Client: The site on Death-on-curing protein from Kineococcus poses a mixed chemical problem: its helices carry oily leucines, phenylalanines and an isoleucine beside charged arginines. How does a 68-residue minibinder cover such a surface?

The target sequence is: MIRPVRYLTVGDLVRFTAIFPDGPYDVRDAGLLALAAERPQLQVLGRDAYPDLPRKAAALLHSIVRTRPLVDGNERTALLAALAMLHLNGTGVAATSARAGLALTRDVAEGTLDDVPEIAARLTRLVERGVSD

The starting binder is: MSREERERAIAERVWDLLSSLFGSGVSESLVIFVFLLANEDDDEDEDEAYERARRLVREVAERRRRRR

In silico complex, binder last:
């Protein structure tokens, strides 16, 4: 049986912030957080704007990092959310480098990595290579 | 609260959250990653941090298994 994609909710994103020792983080802009949560399932003219899981996770990460809907912790929350979404939908789990993941999110925050397909490719490499180490 | 007690509490919170989201599908590897993300120490060697986190996460998993 092929299961439909499962998406994270605003509630899930808020719950993620409670993991961090200095959290939970306050929501700076609830509208931006809701838009980030909805982006992976966005359809344009009846078609998914982000047609596969890596692009969906990348879109979620990109939105949180760039629009900063939380008062603090946007980068760590975005990374956690992207990986949680991949895992929720059956992507293999790996011993992924936290430093490599944060470097990815920093590149997005700085704008040197801004293209959703490129973010998706980098996320895929991140999760695939973690296990081999 | 000692560093060890704080870190164990973080690991418990990580496991609780991921379990609520994924049920029985939570992998030890994902828990370790999220713990490291939540408990960064830039001065610690990455391999040593990983091994320390792995031991802690396994300890917490065993305690949770006994609690069922």
């Amino acid at each position: 049986m092929i299961r439909p994609v499962r998406y994270l909710t605003v509630g899930d994103l808020v719950r993620f912030t409670a993991i961090f020792p200095d959290g939970p983080y306050d929501v700076r802009d609830a509208g931006l957080l809701a838009l980030a949560a909805e982006r992976p399932q966005l359809q344009v003219l009846g078609r998914d704007a982000y047609p596969d899981l890596p692009r969906k996770a990348a879109a979620l990460l990109h939105s949180i990092v760039r629009t900063r809907p939380l008062v603090d912790g946007n980068e760590r929350t975005a990374l956690l959310a992207a990986l949680a979404m991949l895992h929720l939908n059956g992507t293999g789990v790996a011993a992924t480098s936290a430093r490599a993941g944060l470097a990815l999110t920093r590149d997005v925050a700085e704008g040197t990595l801004d293209d959703v397909p490129e973010i998706a490719a980098r996320l895929t490499r991140l999760v695939e290579r973690g296990v081999s180490d | 609260m000692s560093r060890e007690e704080r870190e164990r509490a973080i690991a418990e919170r990580v496991w609780d959250l991921l379990s609520s989201l994924f049920g029985s599908g939570v992998s030890e590897s994902l828990v370790i990653f999220v713990f490291l993300l939540a408990n960064e120490d830039d001065d610690e060697d990455e391999d040593e941090a990983y091994e320390r986190a792995r031991r802690l996460v396994r300890e917490v998993a065993e305690r949770r298994r006994r609690r069922r």

Consultant: Every structure and outcome here is computed, and none is measured. In the starting model, binder helix 1 lies against the target's Phe16 and Ile19, helix 2 crosses its Leu79, Leu80 and Leu83, and helix 3 reaches its Ser97 and Arg99. Each trial makes one or two swaps in the running best binder and is judged against it.

Client: The first trial is L17W, in helix 1. How does it fare?

Consultant: It is computed to be strongly unfavorable. Binder Leu17 rests against the target's Arg15, Phe16 and Ile19, whereas with tryptophan the binder cannot be placed reliably. The double ring may be too bulky, though there are no dependable new contacts to confirm that.

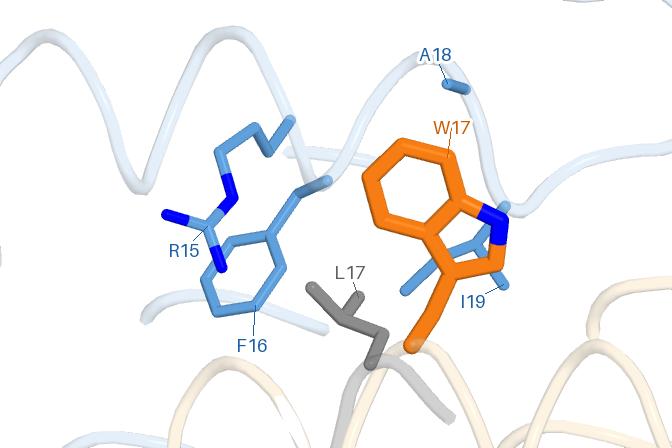
L17W beside target Arg15, Phe16 and Ile19, with the old side chain gray, the new one orange and target residues blue. Only one of the repeated predictions is pictured each time, with dashes for its possible hydrogen bonds; only those that persist from model to model count as bonds in the text.

Client: What about L37D, in helix 2?

Consultant: That swap is predicted to destabilize the complex greatly. Binder Leu37 nestles among the target's Phe20, Arg76, Leu79, Leu80 and Leu102. Aspartate keeps the backbone hydrogen bond to target Arg76 but gives up all that packing. A short, charged side chain probably pays heavily for leaving water in such oily surroundings.

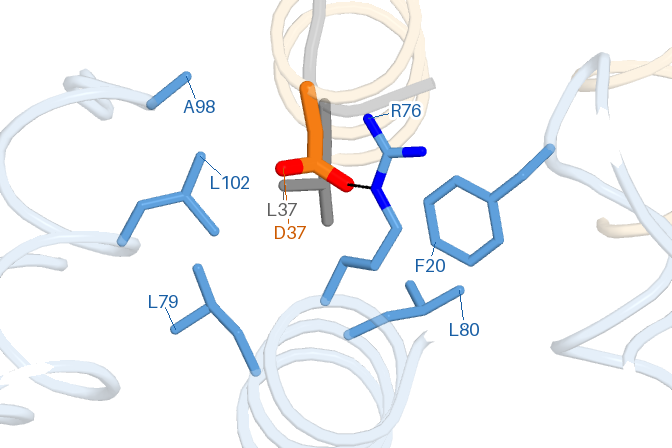
L37D among target Phe20, Arg76, Leu79, Leu80 and Leu102.

Client: And L30Q in helix 2, together with E46K in helix 3?

Consultant: The pair is computed to be very unfavorable. Binder Gln30 stays against target His87, as leucine does, and adds a hydrogen bond to it. Binder Lys46, however, loses glutamate's hydrogen bond to target Ser97 and its contact with target Arg99. Repulsion between lysine and arginine is plausible, but this trial cannot divide the blame.

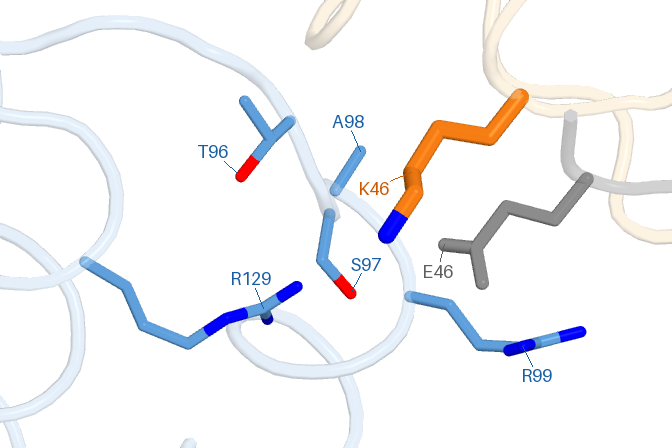
E46K near target Thr96, Ser97, Ala98 and Arg99.

Client: What does L36S do in helix 2?

Consultant: Predicted stability is about the same, so the starting design remains the running best. Leucine and serine alike only graze target Ala98, suggesting that this position contributes little. Small shifts elsewhere, including a lost contact between binder Ala38 and target Phe20, have no clear net effect.

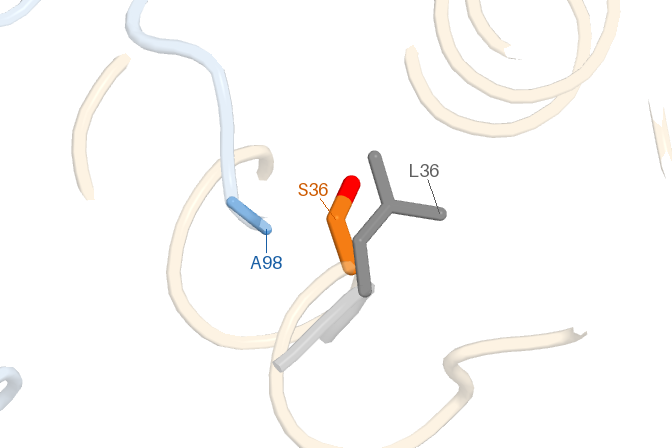
L36S next to target Ala98.

Client: How about L37Q, in the same helix?

Consultant: It is computed to be unfavorable. Glutamine retains the backbone hydrogen bond to target Arg76, but of leucine's packing partners only target Leu79 remains. Being neutral and longer may explain why it costs less than aspartate, while its polar tip still makes a poor substitute for a hydrocarbon.

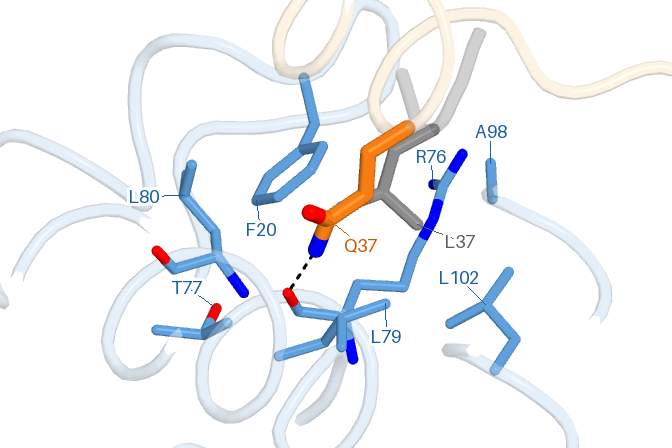
L37Q with target Phe20, Arg76, Leu79, Leu80 and Leu102.

Client: Next come V14Y and F22Y, both in helix 1.

Consultant: Together they are predicted to destabilize the complex. Binder Tyr14 keeps valine's contact with target Ile19 and adds a hydrogen bond to its backbone. Binder Phe22 touches the target's Ala84, His87 and Leu88, but Tyr22 holds only the last, and binder Leu17 slips off target Arg15 and Phe16. The lost packing seems to outweigh the new bond, though either swap could be responsible.

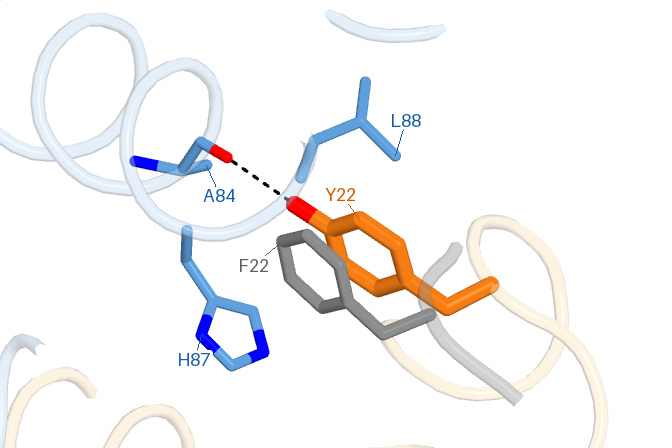
F22Y beside target Ala84, His87 and Leu88.

Client: What happens with L17V, in helix 1?

Consultant: This swap is computed to be favorable, and it enters the running best. Valine meets the same target residues as leucine, Arg15, Phe16 and Ile19, while binder Ser29 gains contact with target Val93. Those contacts do little to explain the gain. Considering tryptophan's result too, a compact side chain may let the helix sit more comfortably.

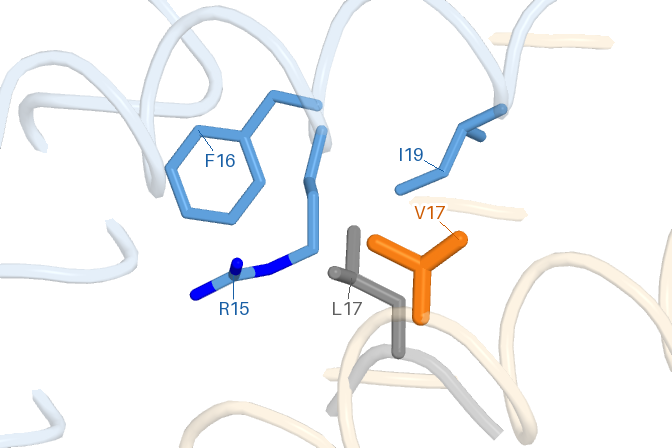
L17V against target Arg15, Phe16 and Ile19.

Client: With Val17 carried forward, what of S20D in helix 1?

Consultant: It is computed to be roughly neutral and is not kept. Binder Ser20 hydrogen-bonds to target Arg15, and aspartate turns that into a salt bridge. Water competes for charged groups, so exchanging one polar link for another may yield little.

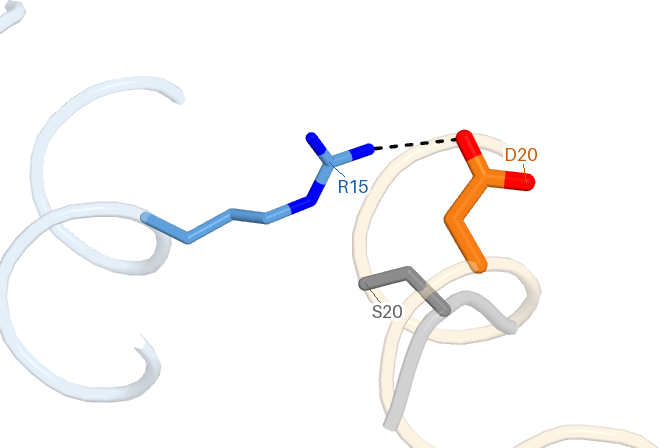
S20D near target Arg15.

Client: And R13N in helix 1, combined with E46K in helix 3?

Consultant: The prediction is that they destabilize the complex. Binder Arg13 hydrogen-bonds to the backbone of target Ala18 and Ile19, whereas the shorter asparagine reaches only Ala18. Binder Lys46 again loses the bond to target Ser97 and scarcely brushes target Arg99. Both trials containing E46K fare poorly, which casts suspicion on lysine without isolating it.

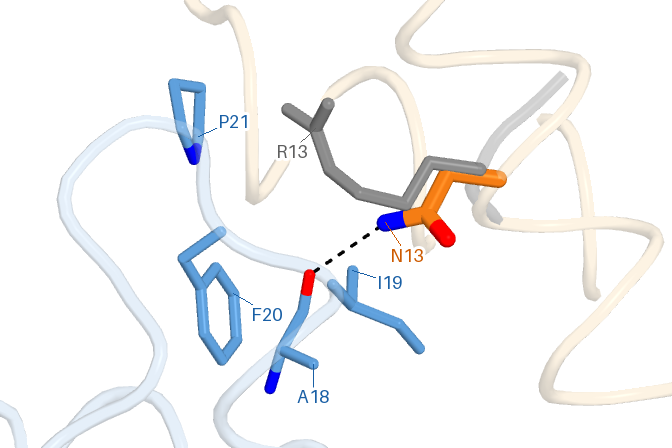
R13N alongside target Ala18, Ile19, Phe20 and Pro21.

Client: What about E44L, in the loop before helix 3?

Consultant: It makes no clear difference to predicted stability, and glutamate stays. Binder Glu44 has a backbone hydrogen bond to target Arg99, while leucine makes only glancing contact there. Neither that bond nor this particular negative charge appears essential.

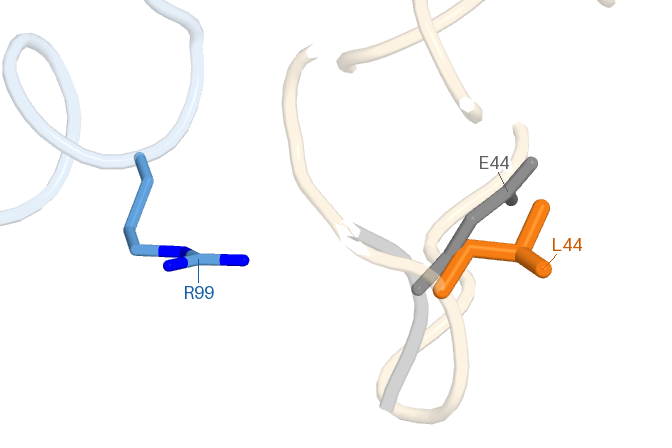
E44L next to target Arg99.

Client: How do E40F in that loop and E46D in helix 3 fare?

Consultant: They are predicted to stabilize the complex greatly, and both join the running best. Binder Glu40 hardly reaches target Leu102, but Phe40 lies against the target's Ala98, Arg99 and Leu102. Binder Asp46 preserves the hydrogen bond to target Ser97 and adds a salt bridge to target Arg99, as does binder Asp42. A few contacts lapse, including binder Leu37 with target Leu80.

Arginine has a greasy stem and a charged tip, so a ring alongside and carboxylates nearby could satisfy both parts. Because the swaps arrive together, neither can take the credit alone.

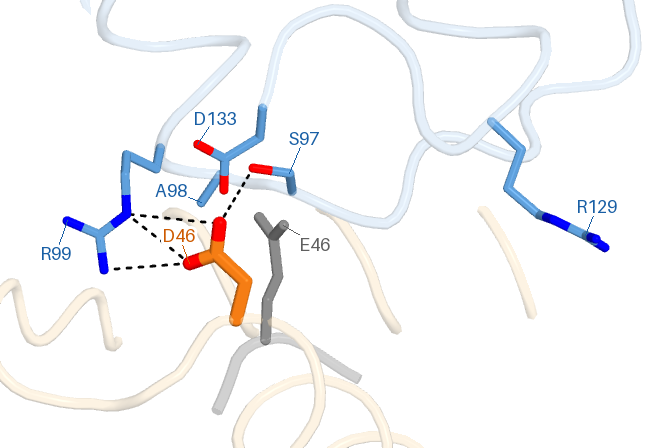
E46D with target Ser97, Ala98 and Arg99.

Client: On that design, what do L21V in helix 1 and V34T in helix 2 do?

Consultant: Their computed effect is about neutral, so neither is adopted. Binder Leu21 touches target Phe16, and valine also meets target Asp12 and Arg15. Binder Thr34 keeps valine's contacts with target Ile19 and Leu80, probably because the two have similar branched shapes. Touching more residues need not mean a better fit.

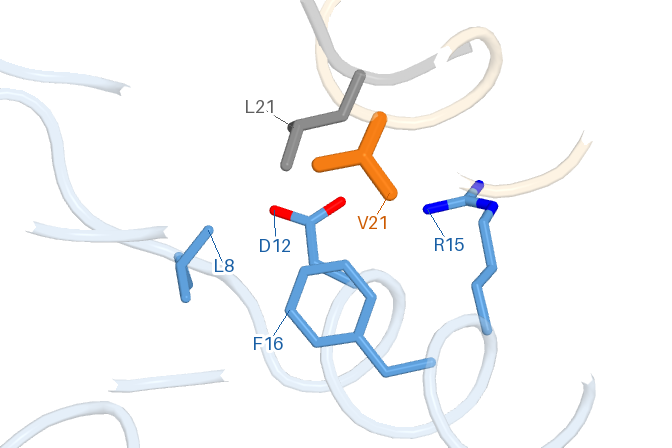
L21V among target Leu8, Asp12, Arg15 and Phe16.

Client: And L21R on its own?

Consultant: Predicted stability again holds about level, and leucine stays. Arginine trades the contact with target Phe16 for a salt bridge to target Asp12, but also approaches the target's positive Arg6 and Arg15. Attraction and repulsion may roughly cancel.

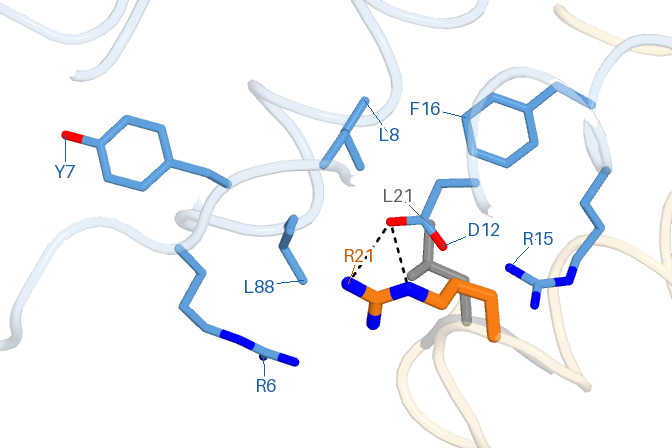
L21R near target Arg6, Asp12, Arg15 and Phe16.

Client: What if S20E accompanies L21V in helix 1?

Consultant: The combination is computed to be neither favorable nor unfavorable, leaving the running best unchanged. Binder Glu20 leans on target Arg15, which serine only skims in this design, and binder Val21 adds target Asp12 to the Phe16 contact. This stretch appears to tolerate several chemistries.

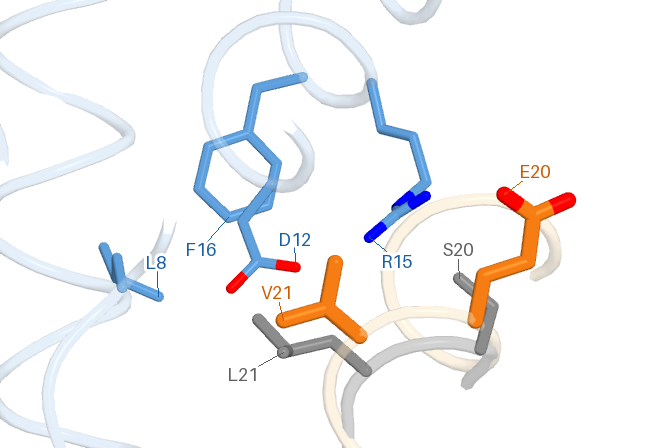
S20E and L21V beside target Leu8, Asp12, Arg15 and Phe16.

Client: And I10T with L21V, also in helix 1?

Consultant: That pairing is predicted to destabilize the complex. Binder Ile10 rests on target Pro21, whereas threonine finds no lasting partner. Binder Val21 again touches target Asp12 and Phe16. Since L21V is tolerated in its other pairings, losing the nonpolar contact with proline is the likelier cause, although I10T is not tested alone.

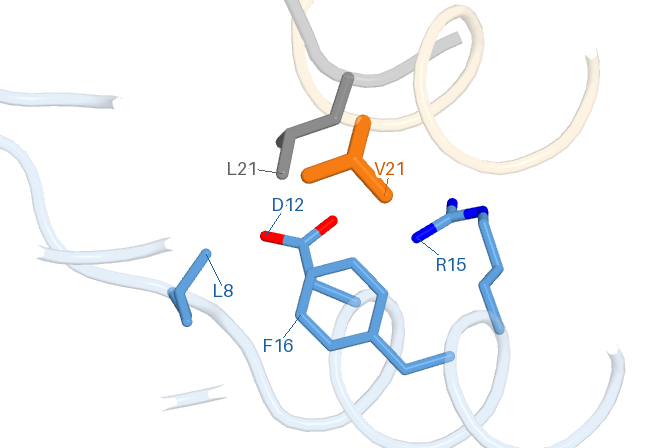
L21V with target Leu8, Asp12, Arg15 and Phe16.

Client: What comes of L37R and A38T, in helix 2?

Consultant: They are computed to be highly unfavorable. In the running best, binder Leu37 and Ala38 both touch target Phe20, and the leucine also meets target Arg76, Leu79 and Leu102. After the swaps, no trustworthy arrangement of the complex emerges. A positive charge in an oily patch beside target Arg76 is a plausible cause, consistent with the other polar replacements, but threonine may contribute.

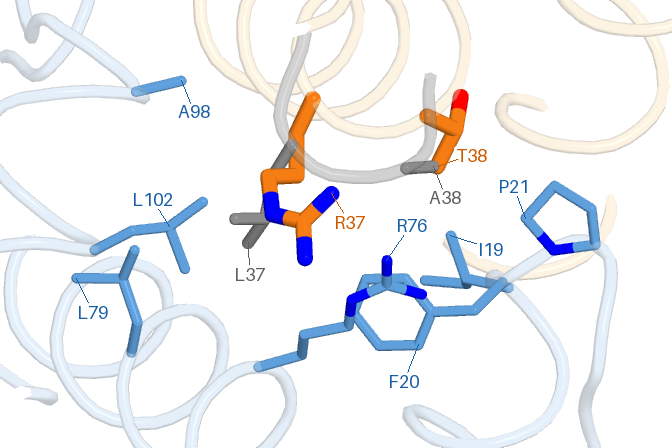
L37R and A38T among target Phe20, Arg76, Leu79 and Leu102.

Client: How about G25R, in the loop after helix 1?

Consultant: Little changes in predicted stability, and the swap is not kept. Arginine preserves glycine's backbone hydrogen bond to target His87, although binder Ser27 loses its own. The new side chain finds no target partner, which may explain the indifference.

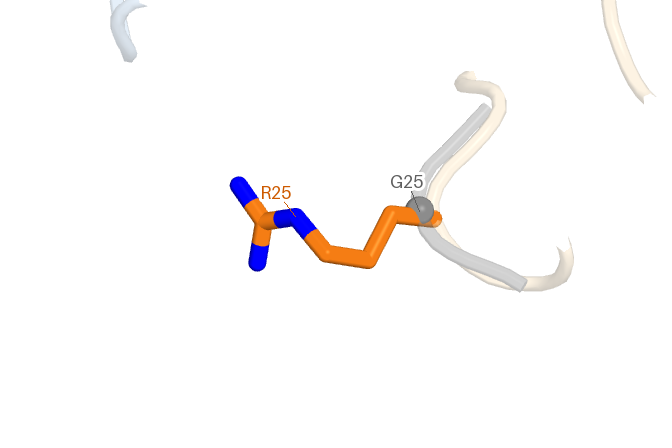
G25R, with no target residue close enough to be drawn.

Client: Which design is best overall?

Consultant: The one carrying L17V, E40F and E46D. It is computed to be far more favorable than the start, and its interface is predicted with confidence.

Its sequence is: MSREERERAIAERVWDVLSSLFGSGVSESLVIFVFLLANFDDDEDDDEAYERARRLVREVAERRRRRR

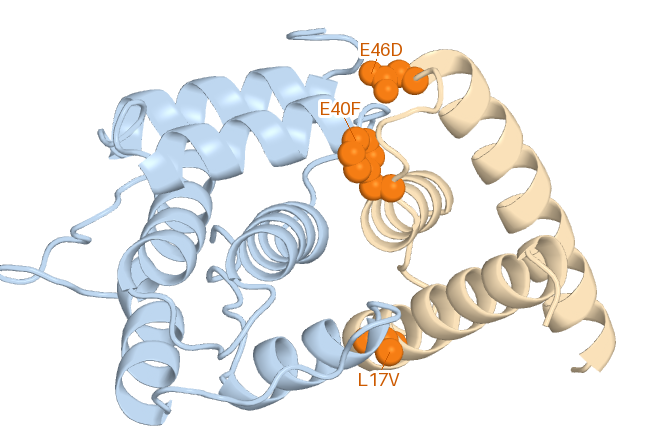
The whole final complex, with the target pale blue, the binder pale orange and side chains that differ from the start as orange spheres.

Client: So what does this target want from a binder?

Consultant: The predictions favor a nonpolar center, most clearly binder Leu37 against the target's Phe20, Leu79 and Leu102. Binder Phe33 lies alongside, though no swap tests it. On helix 1 they favor compact Val17 and, on the weaker evidence of paired swaps, keeping the binder's hydrophobic Ile10 and Phe22 and its hydrogen-bonding Arg13. Around target Arg99, they favor an aromatic ring at binder position 40 together with a short acid at 46.

Binder positions 20, 21, 25, 36 and 44 accept the substitutions tried without clear benefit, even where a salt bridge forms. The predictions argue against polar or charged side chains at binder position 37, a bulky ring at 17 and, probably, a positive charge at 46.